Designing a minibinder for a DUF371 protein

The target is a DUF371 domain-containing protein from Nanoarchaeota.

Target sequence: MKLVIKAKGNKLIKATHKSTLELTKDNYLTERGDCIIGISANYSVKDLPEDLKDHLLNEGKIKIVIKVDDLIDDIIAYGSRKLLLTNDRSIVIRKSNYIDDRTLAINSNKSAIDIDRELIERLKNEREMEFIIYY

Starting binder: SEEERERLKRLREELREFMKEAEERIKRLPPKAKKELSKLFEKFKKSNPGPLKLVEKGEIPLGELNMLMDDIDEFEVEFKEKLKKLSQ

In silico complex, binder last:
Amino acid sequence: MKLVIKAKGNKLIKATHKSTLELTKDNYLTERGDCIIGISANYSVKDLPEDLKDHLLNEGKIKIVIKVDDLIDDIIAYGSRKLLLTNDRSIVIRKSNYIDDRTLAINSNKSAIDIDRELIERLKNEREMEFIIYY
Amino acid sequence: SEEERERLKRLREELREFMKEAEERIKRLPPKAKKELSKLFEKFKKSNPGPLKLVEKGEIPLGELNMLMDDIDEFEVEFKEKLKKLSQ
Repeated sequence: MKLVIKAKGNKLIKATHKSTLELTKDNYLTERGDCIIGISANYSVKDLPEDLKDHLLNEGKIKIVIKVDDLIDDIIAYGSRKLLLTNDRSIVIRKSNYIDDRTLAINSNKSAIDIDRELIERLKNEREMEFIIYY
Repeated sequence: SEEERERLKRLREELREFMKEAEERIKRLPPKAKKELSKLFEKFKKSNPGPLKLVEKGEIPLGELNMLMDDIDEFEVEFKEKLKKLSQ
């Protein structure tokens, strides 16, 4: 099964956070949002389809593929029975096991800083992104 | 709101426990690791906004609180990774 989430780059994206990666529905970010890799996302964790929410709440593994133009990166992460999935603005991936209401998955092998820098540069030039969750 | 105040109270308690646990872990380290991780911990404590923001009285905007909690998590990830490397 897969879910395709769409988002946009922005010139203020830094993508330097060492434990966290975030998409937001907001159409803006500030210099302090160093975990954000995409804005104007069409999904938050609240919006996820029920079969994906069930997979995550049963501690299921997911693969995330990030595509920008011809560039691809990927992430492996895991659900948890403790996930809330109630936030209506954001999706967050964590290297740790810290969970808040934005958290999609934990124990990730990558955070914002680990994403291919050429891909991030494209996002800083306001290119569009696909964030594809395989489950 | 009352929900936001209760969440903030819980987060303050979590921060106190996190800080206490980090300090205790550092105390038990061999001298070289203790020195390096103490430097990392002191830098984190002095960051702005940092953990001191949570102990202040008053309300914190939710967006700022989320960023602070993400940065606390980042410190713990860095701490664990550095500790693993030093224990080779």

All structures here are computed, and the effect of each change is inferred from a predicted interface rather than measured.

1. The first design makes two changes to the binder, R7→K in helix 1 and N66→Y in helix 4. R7 has no steady contact with the target, while N66 rests against the target's R102. Together they are predicted to stabilize the complex. K7 forms a salt bridge with target D101, and Y66 hydrogen-bonds to target N87 and D101 while staying against R102. Binder E64 also gains a salt bridge to target R32. The added polar contacts probably help, though neither change can take sole credit. Both are kept in the template, the best design so far and the base for further changes.

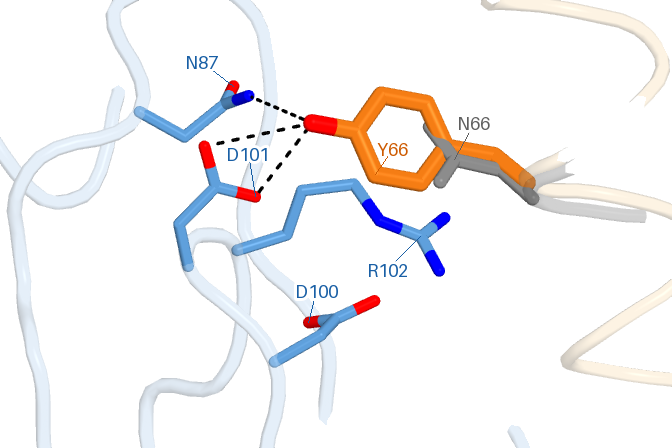
N66→Y, with the old side chain in gray, the new one in orange, and target residues N87, D100, D101 and R102 in blue. Here and below, any dashes link polar atoms that lie close in one sampled model; a bond that most other predictions lack is treated as absent in the text.

2. D73→H replaces a helix 4 aspartate that hydrogen-bonds to the target's S19 and S96 and touches its Y98. Predicted binding is much weaker, and the template stands. Histidine still meets Y98, but the hydrogen bonds vanish, and binder V77 loses contact with S19. A compact carboxylate seems to fit between these serines in a way the bulkier ring cannot.

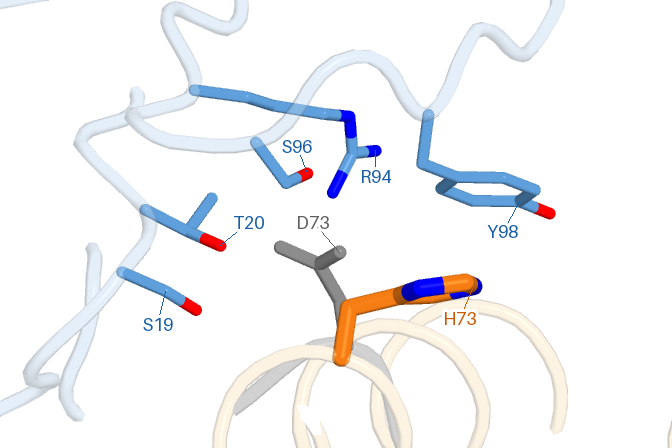
D73→H with target residues S19, T20, R94, S96 and Y98.

3. M67→D and E74→T both fall in helix 4. M67 lies against target R32, while E74 runs along target H17 and K18, hydrogen-bonding to the K18 backbone and, through its own backbone, to target S19. The pair is expected to hurt badly and is dropped. D67 makes a salt bridge with R32, but binder E64 loses its own. T74 adds a hydrogen bond to S19 while giving up H17 and the K18 backbone bond, and binder D73 parts from target Y98. Shorter side chains may cover this surface less well, though either change could be responsible.

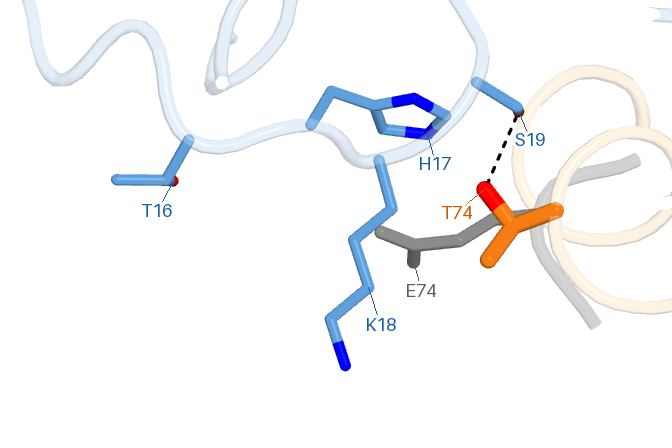
E74→T beside target residues T16, H17, K18 and S19.

4. Y66→K exchanges the tyrosine that touches target N87, D101 and R102 for a flexible, positive side chain. This is predicted to impair binding, so Y66 stays. Lysine forms a salt bridge with D101 but loses N87 and R102. A charge pair apparently offers less here than a ring that can lie against arginine while its hydroxyl makes hydrogen bonds.

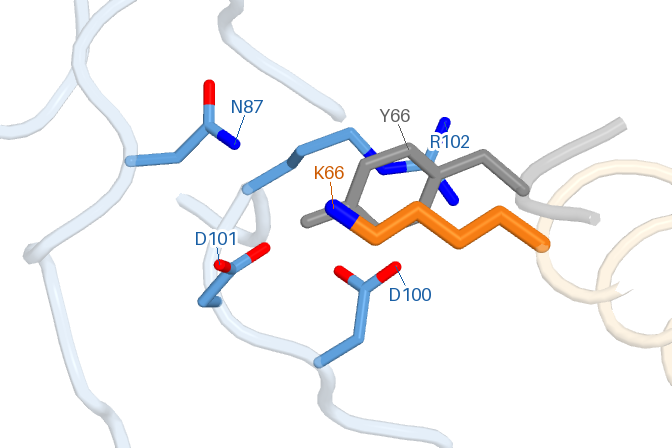
Y66→K among target residues N87, D100, D101 and R102.

5. Further along helix 4, V77→F enlarges a side chain that touches target S19. Predicted binding is about the same, and the template keeps valine. Phenylalanine holds on to S19 and also reaches target K95, which suggests that extra contact at this end of the interface is worth little.

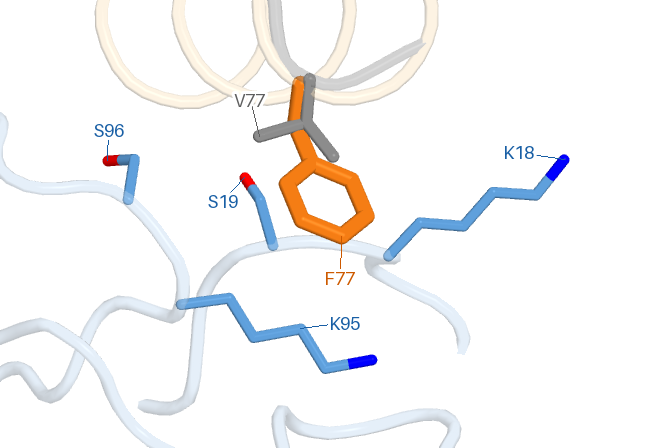
V77→F with target residues K18, S19, K95 and S96.

6. E74→M removes the charge from the residue that lies along target H17 and K18 and hydrogen-bonds to K18 and S19. Little change in affinity is expected, and it is not adopted. Methionine loses the bond to the K18 backbone but touches H17, K18 and S19, and its own backbone still bonds to S19. Reach along this target loop may matter more than charge.

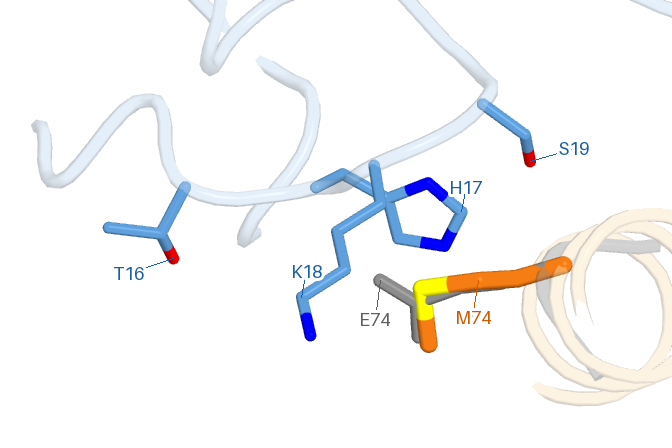
E74→M alongside target residues T16, H17, K18 and S19.

7. This design combines E74→M and V77→F, replacing the glutamate beside target H17, K18 and S19 and the valine beside S19. The complex is predicted to be about as stable as with the template, which stays in place. M74 lies against H17 and K18 and keeps its backbone bond to S19, while F77 touches S19 and target K95. The two changes show no sign of reinforcing each other.

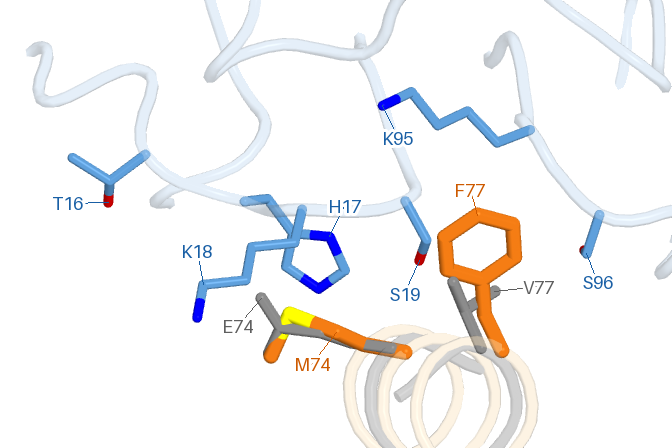
E74→M and V77→F with target residues including H17, K18, S19 and K95.

8. Y66→R and D73→K put positive charges where tyrosine meets target N87, D101 and R102, and where aspartate meets target S19, S96 and Y98. They are predicted to destabilize the complex severely, and neither is kept. The binder can no longer be placed reliably on the target, so there are no new contacts to read. Lost hydrogen bonds and repulsion from the target's R94 and R102 are plausible causes, but remain guesses.

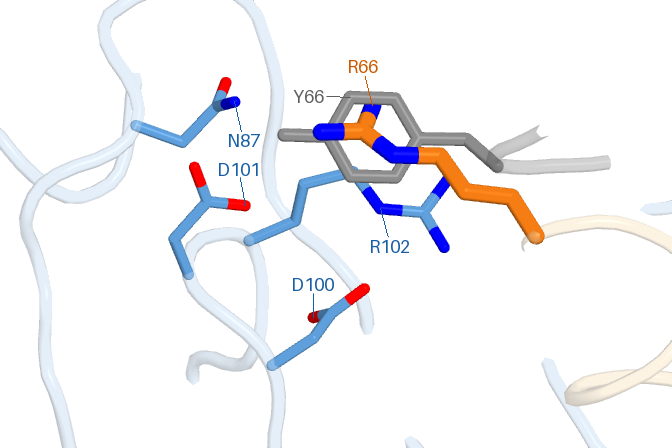
Y66→R with target residues N87, D100, D101 and R102.

9. I72→A trims a helix 4 residue that makes no steady contact with the target. The change is expected to enhance affinity, and A72 joins K7 and Y66 in the template. Alanine has no steady target contact either, but E14 in the binder's helix 1 now touches target Y98. Perhaps the smaller side chain lets the helices settle differently, though the contacts at position 72 cannot explain the gain.

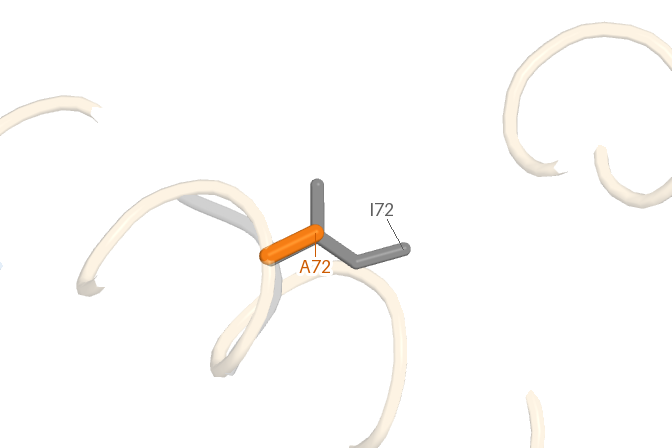
I72→A, with no target residue close enough to be drawn.

10. D73→K and E78→R reverse two charges on helix 4. D73 contacts target S19, S96 and Y98, and E78 forms a salt bridge with target K18. Predicted binding is far weaker, so both acids stay. K73 retains only Y98, and R78 sets a positive charge near K18. Binder Y66 also loses its bond to target N87, and binder V77 leaves S19. Missing hydrogen bonds and new repulsion could both contribute, even though binder K43 no longer sits near the like charge of K18.

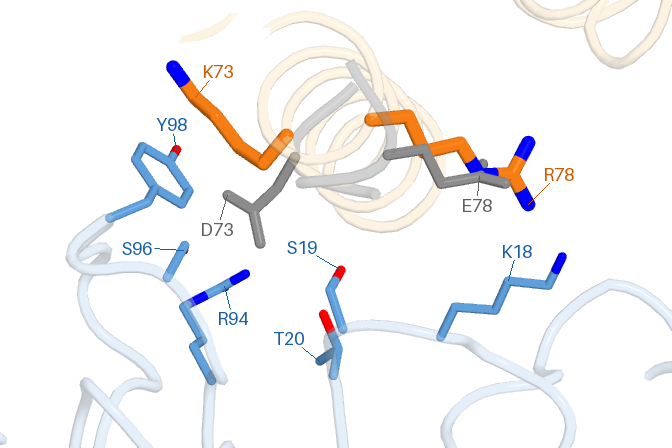
D73→K and E78→R with target residues including K18, S19, S96 and Y98.

11. D71→L replaces a helix 4 aspartate that hydrogen-bonds to target H17 but also sits near the negative charge of target D34. The swap is expected to reduce affinity and is set aside. Leucine only grazes H17 and D34. The hydrogen bond seems to be worth more than any relief from repulsion.

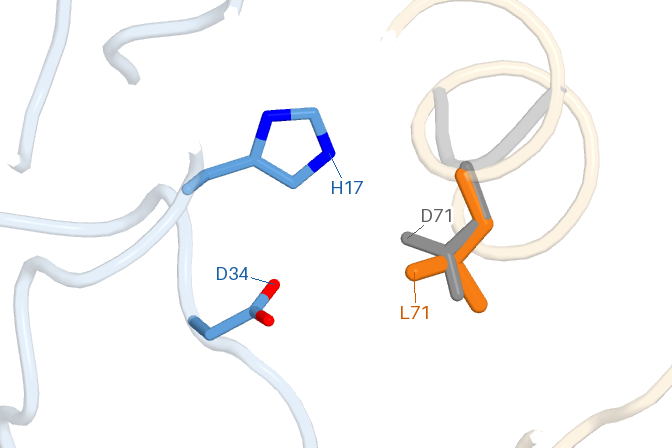
D71→L near target residues H17 and D34.

12. With E78→M, a neutral side chain takes the place of the glutamate that lies against target K18 and pairs with its charge. This is expected neither to help nor to hurt, and E78 remains. Methionine keeps the contact without the salt bridge. Charge pairs exposed to water often contribute little, which may be the case here.

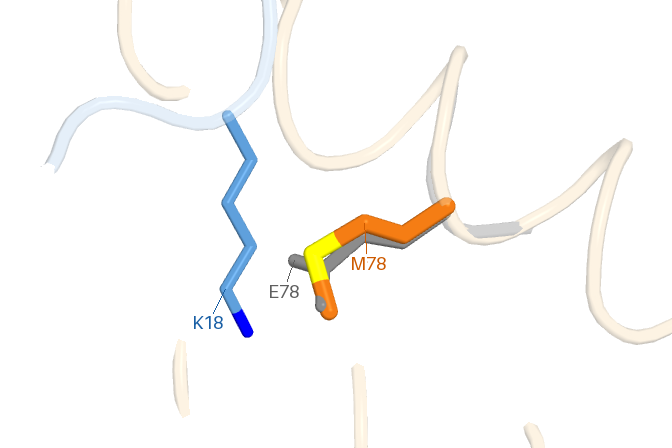
E78→M next to target residue K18.

13. E74→Q turns the acid beside target H17, K18 and S19 into an amide of similar size. Predicted affinity holds level, and the template is unchanged. Glutamine reproduces the glutamate's contacts, including the bond to the K18 backbone. As with methionine, a long side chain appears to be enough without the negative charge.

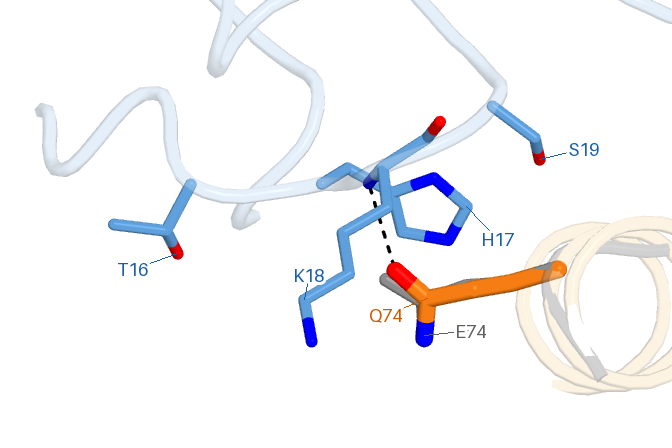
E74→Q with target residues T16, H17, K18 and S19.

14. K7→E reverses the charge that pairs with target D101, and M69→F puts a ring on helix 4 where methionine touches target Y98. The design is predicted to destabilize the complex and is not kept. E7 has no steady target contact. F69 still meets Y98, but binder E14 no longer does, and binder loop residue N48 loses a hydrogen bond to target R32. The cost could come from the missing salt bridge, crowding near Y98, or both.

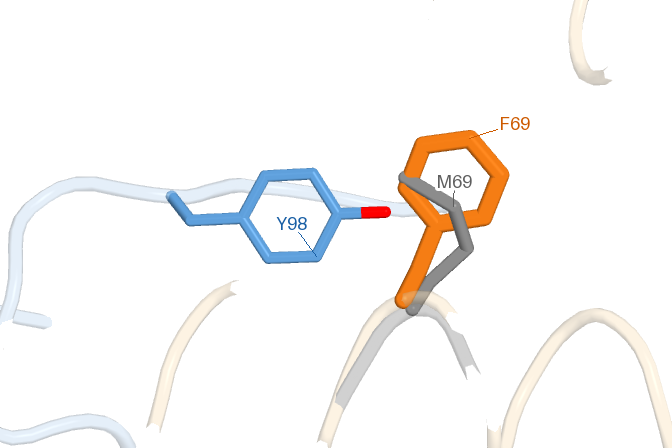
M69→F beside target residue Y98.

15. M67→E is paired with M69→F, replacing the methionines that touch target R32 and Y98, respectively. Weaker binding is predicted, so both methionines stay. Each new residue keeps its predecessor's partner, though E67 forms no salt bridge with R32. Again binder E14 loses Y98 and binder N48 loses its bond to R32. The repeated pattern casts suspicion on F69, but neither design tests it alone.

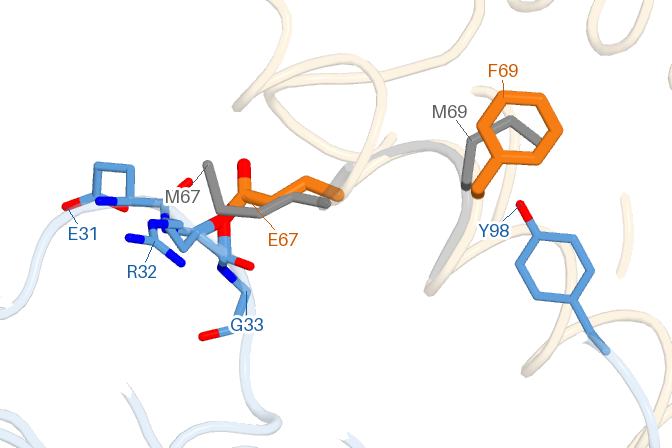
M67→E and M69→F with target residues E31, R32, G33 and Y98.

16. Y66→D and D73→Q alter the tyrosine that contacts target N87, D101 and R102 and the aspartate that contacts target S19, S96 and Y98. They are expected to reduce affinity sharply, and both are discarded. D66 still touches R102, but lacks the tyrosine's hydrogen bonds and brings a negative charge near target D100. Q73 keeps S96 and Y98 but loses S19, and binder E14 comes away from Y98. Both sites probably suffer, in proportions that cannot be separated.

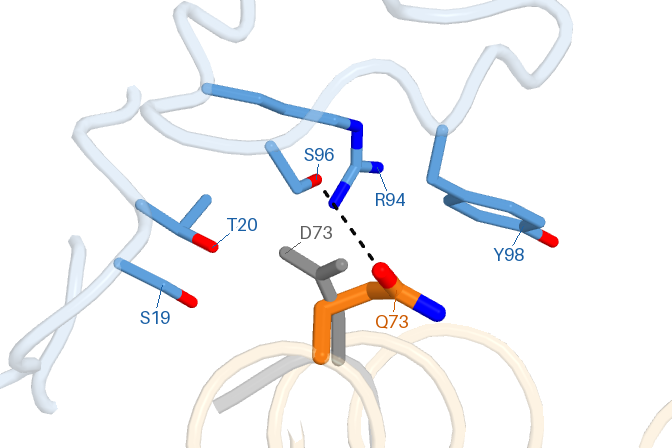
D73→Q among target residues S19, T20, R94, S96 and Y98.

17. K7→R restores the starting arginine where lysine pairs with target D101, while Y66→G removes the side chain that meets target N87, D101 and R102. The combination is predicted to impair binding greatly, leaving the template as it is. R7 maintains the salt bridge, but G66 offers only a backbone hydrogen bond to R102, and binder E14 loses target Y98. Glycine is the likelier culprit, since it also tends to loosen helices, although it is not tested separately.

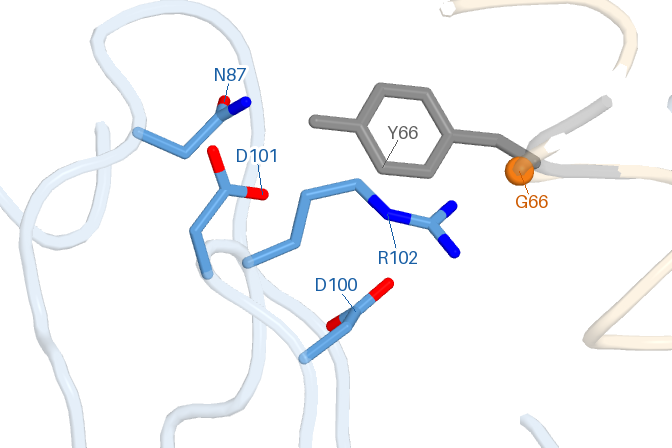
Y66→G with target residues N87, D100, D101 and R102.

18. M69→Y replaces the methionine that rests against target Y98 with a tyrosine. Predicted binding is much weaker, and the change is dropped. Y69 still touches Y98, but binder E14 loses that contact, just as in the designs with F69. A rigid ring may fit this spot less well than flexible methionine, although the contacts alone do not explain so large a drop.

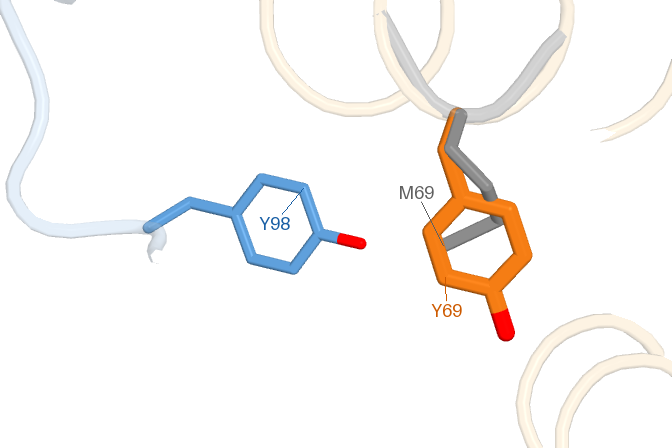
M69→Y next to target residue Y98.

The best design overall is design 9, which carries R7→K, N66→Y and I72→A. Its interface is modelled with confidence, and its predicted binding is much stronger than that of the starting binder.

Final binder: SEEEREKLKRLREELREFMKEAEERIKRLPPKAKKELSKLFEKFKKSNPGPLKLVEKGEIPLGELYMLMDDADEFEVEFKEKLKKLSQ

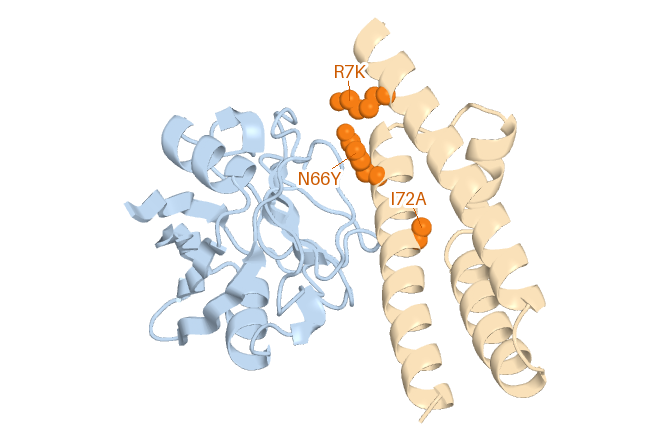
The whole final complex, with the target in pale blue, the binder in pale orange, and the side chains changed by R7→K, N66→Y and I72→A as orange spheres.

For this target, the predictions favor a binder whose helix 4 carries the interface with well-placed hydrogen bonds. They favor tyrosine at binder position 66, reaching the target's N87, D101 and R102, aspartate at 73 between the target's S19 and S96, and aspartate at 71 for the target's H17. Binder D70 forms salt bridges with target R94 and R102, though its importance is untested. Around these, the preferred design has a positive residue at 7 facing target D101, flexible methionines at 67 and 69 against target R32 and Y98, and a small alanine at 72, whose benefit appears indirect.

The far end of helix 4 is more forgiving in the predictions: binder position 74 accepts long side chains such as glutamate, glutamine or methionine, 77 accepts valine or phenylalanine, and 78 accepts glutamate or methionine. They argue against replacing binder Y66 or D73, putting leucine at 71, or placing an aromatic ring, especially tyrosine, at 69. Acids at 7 or 67, threonine at 74 and arginine at 78 also look unfavorable, but each appears only alongside another change.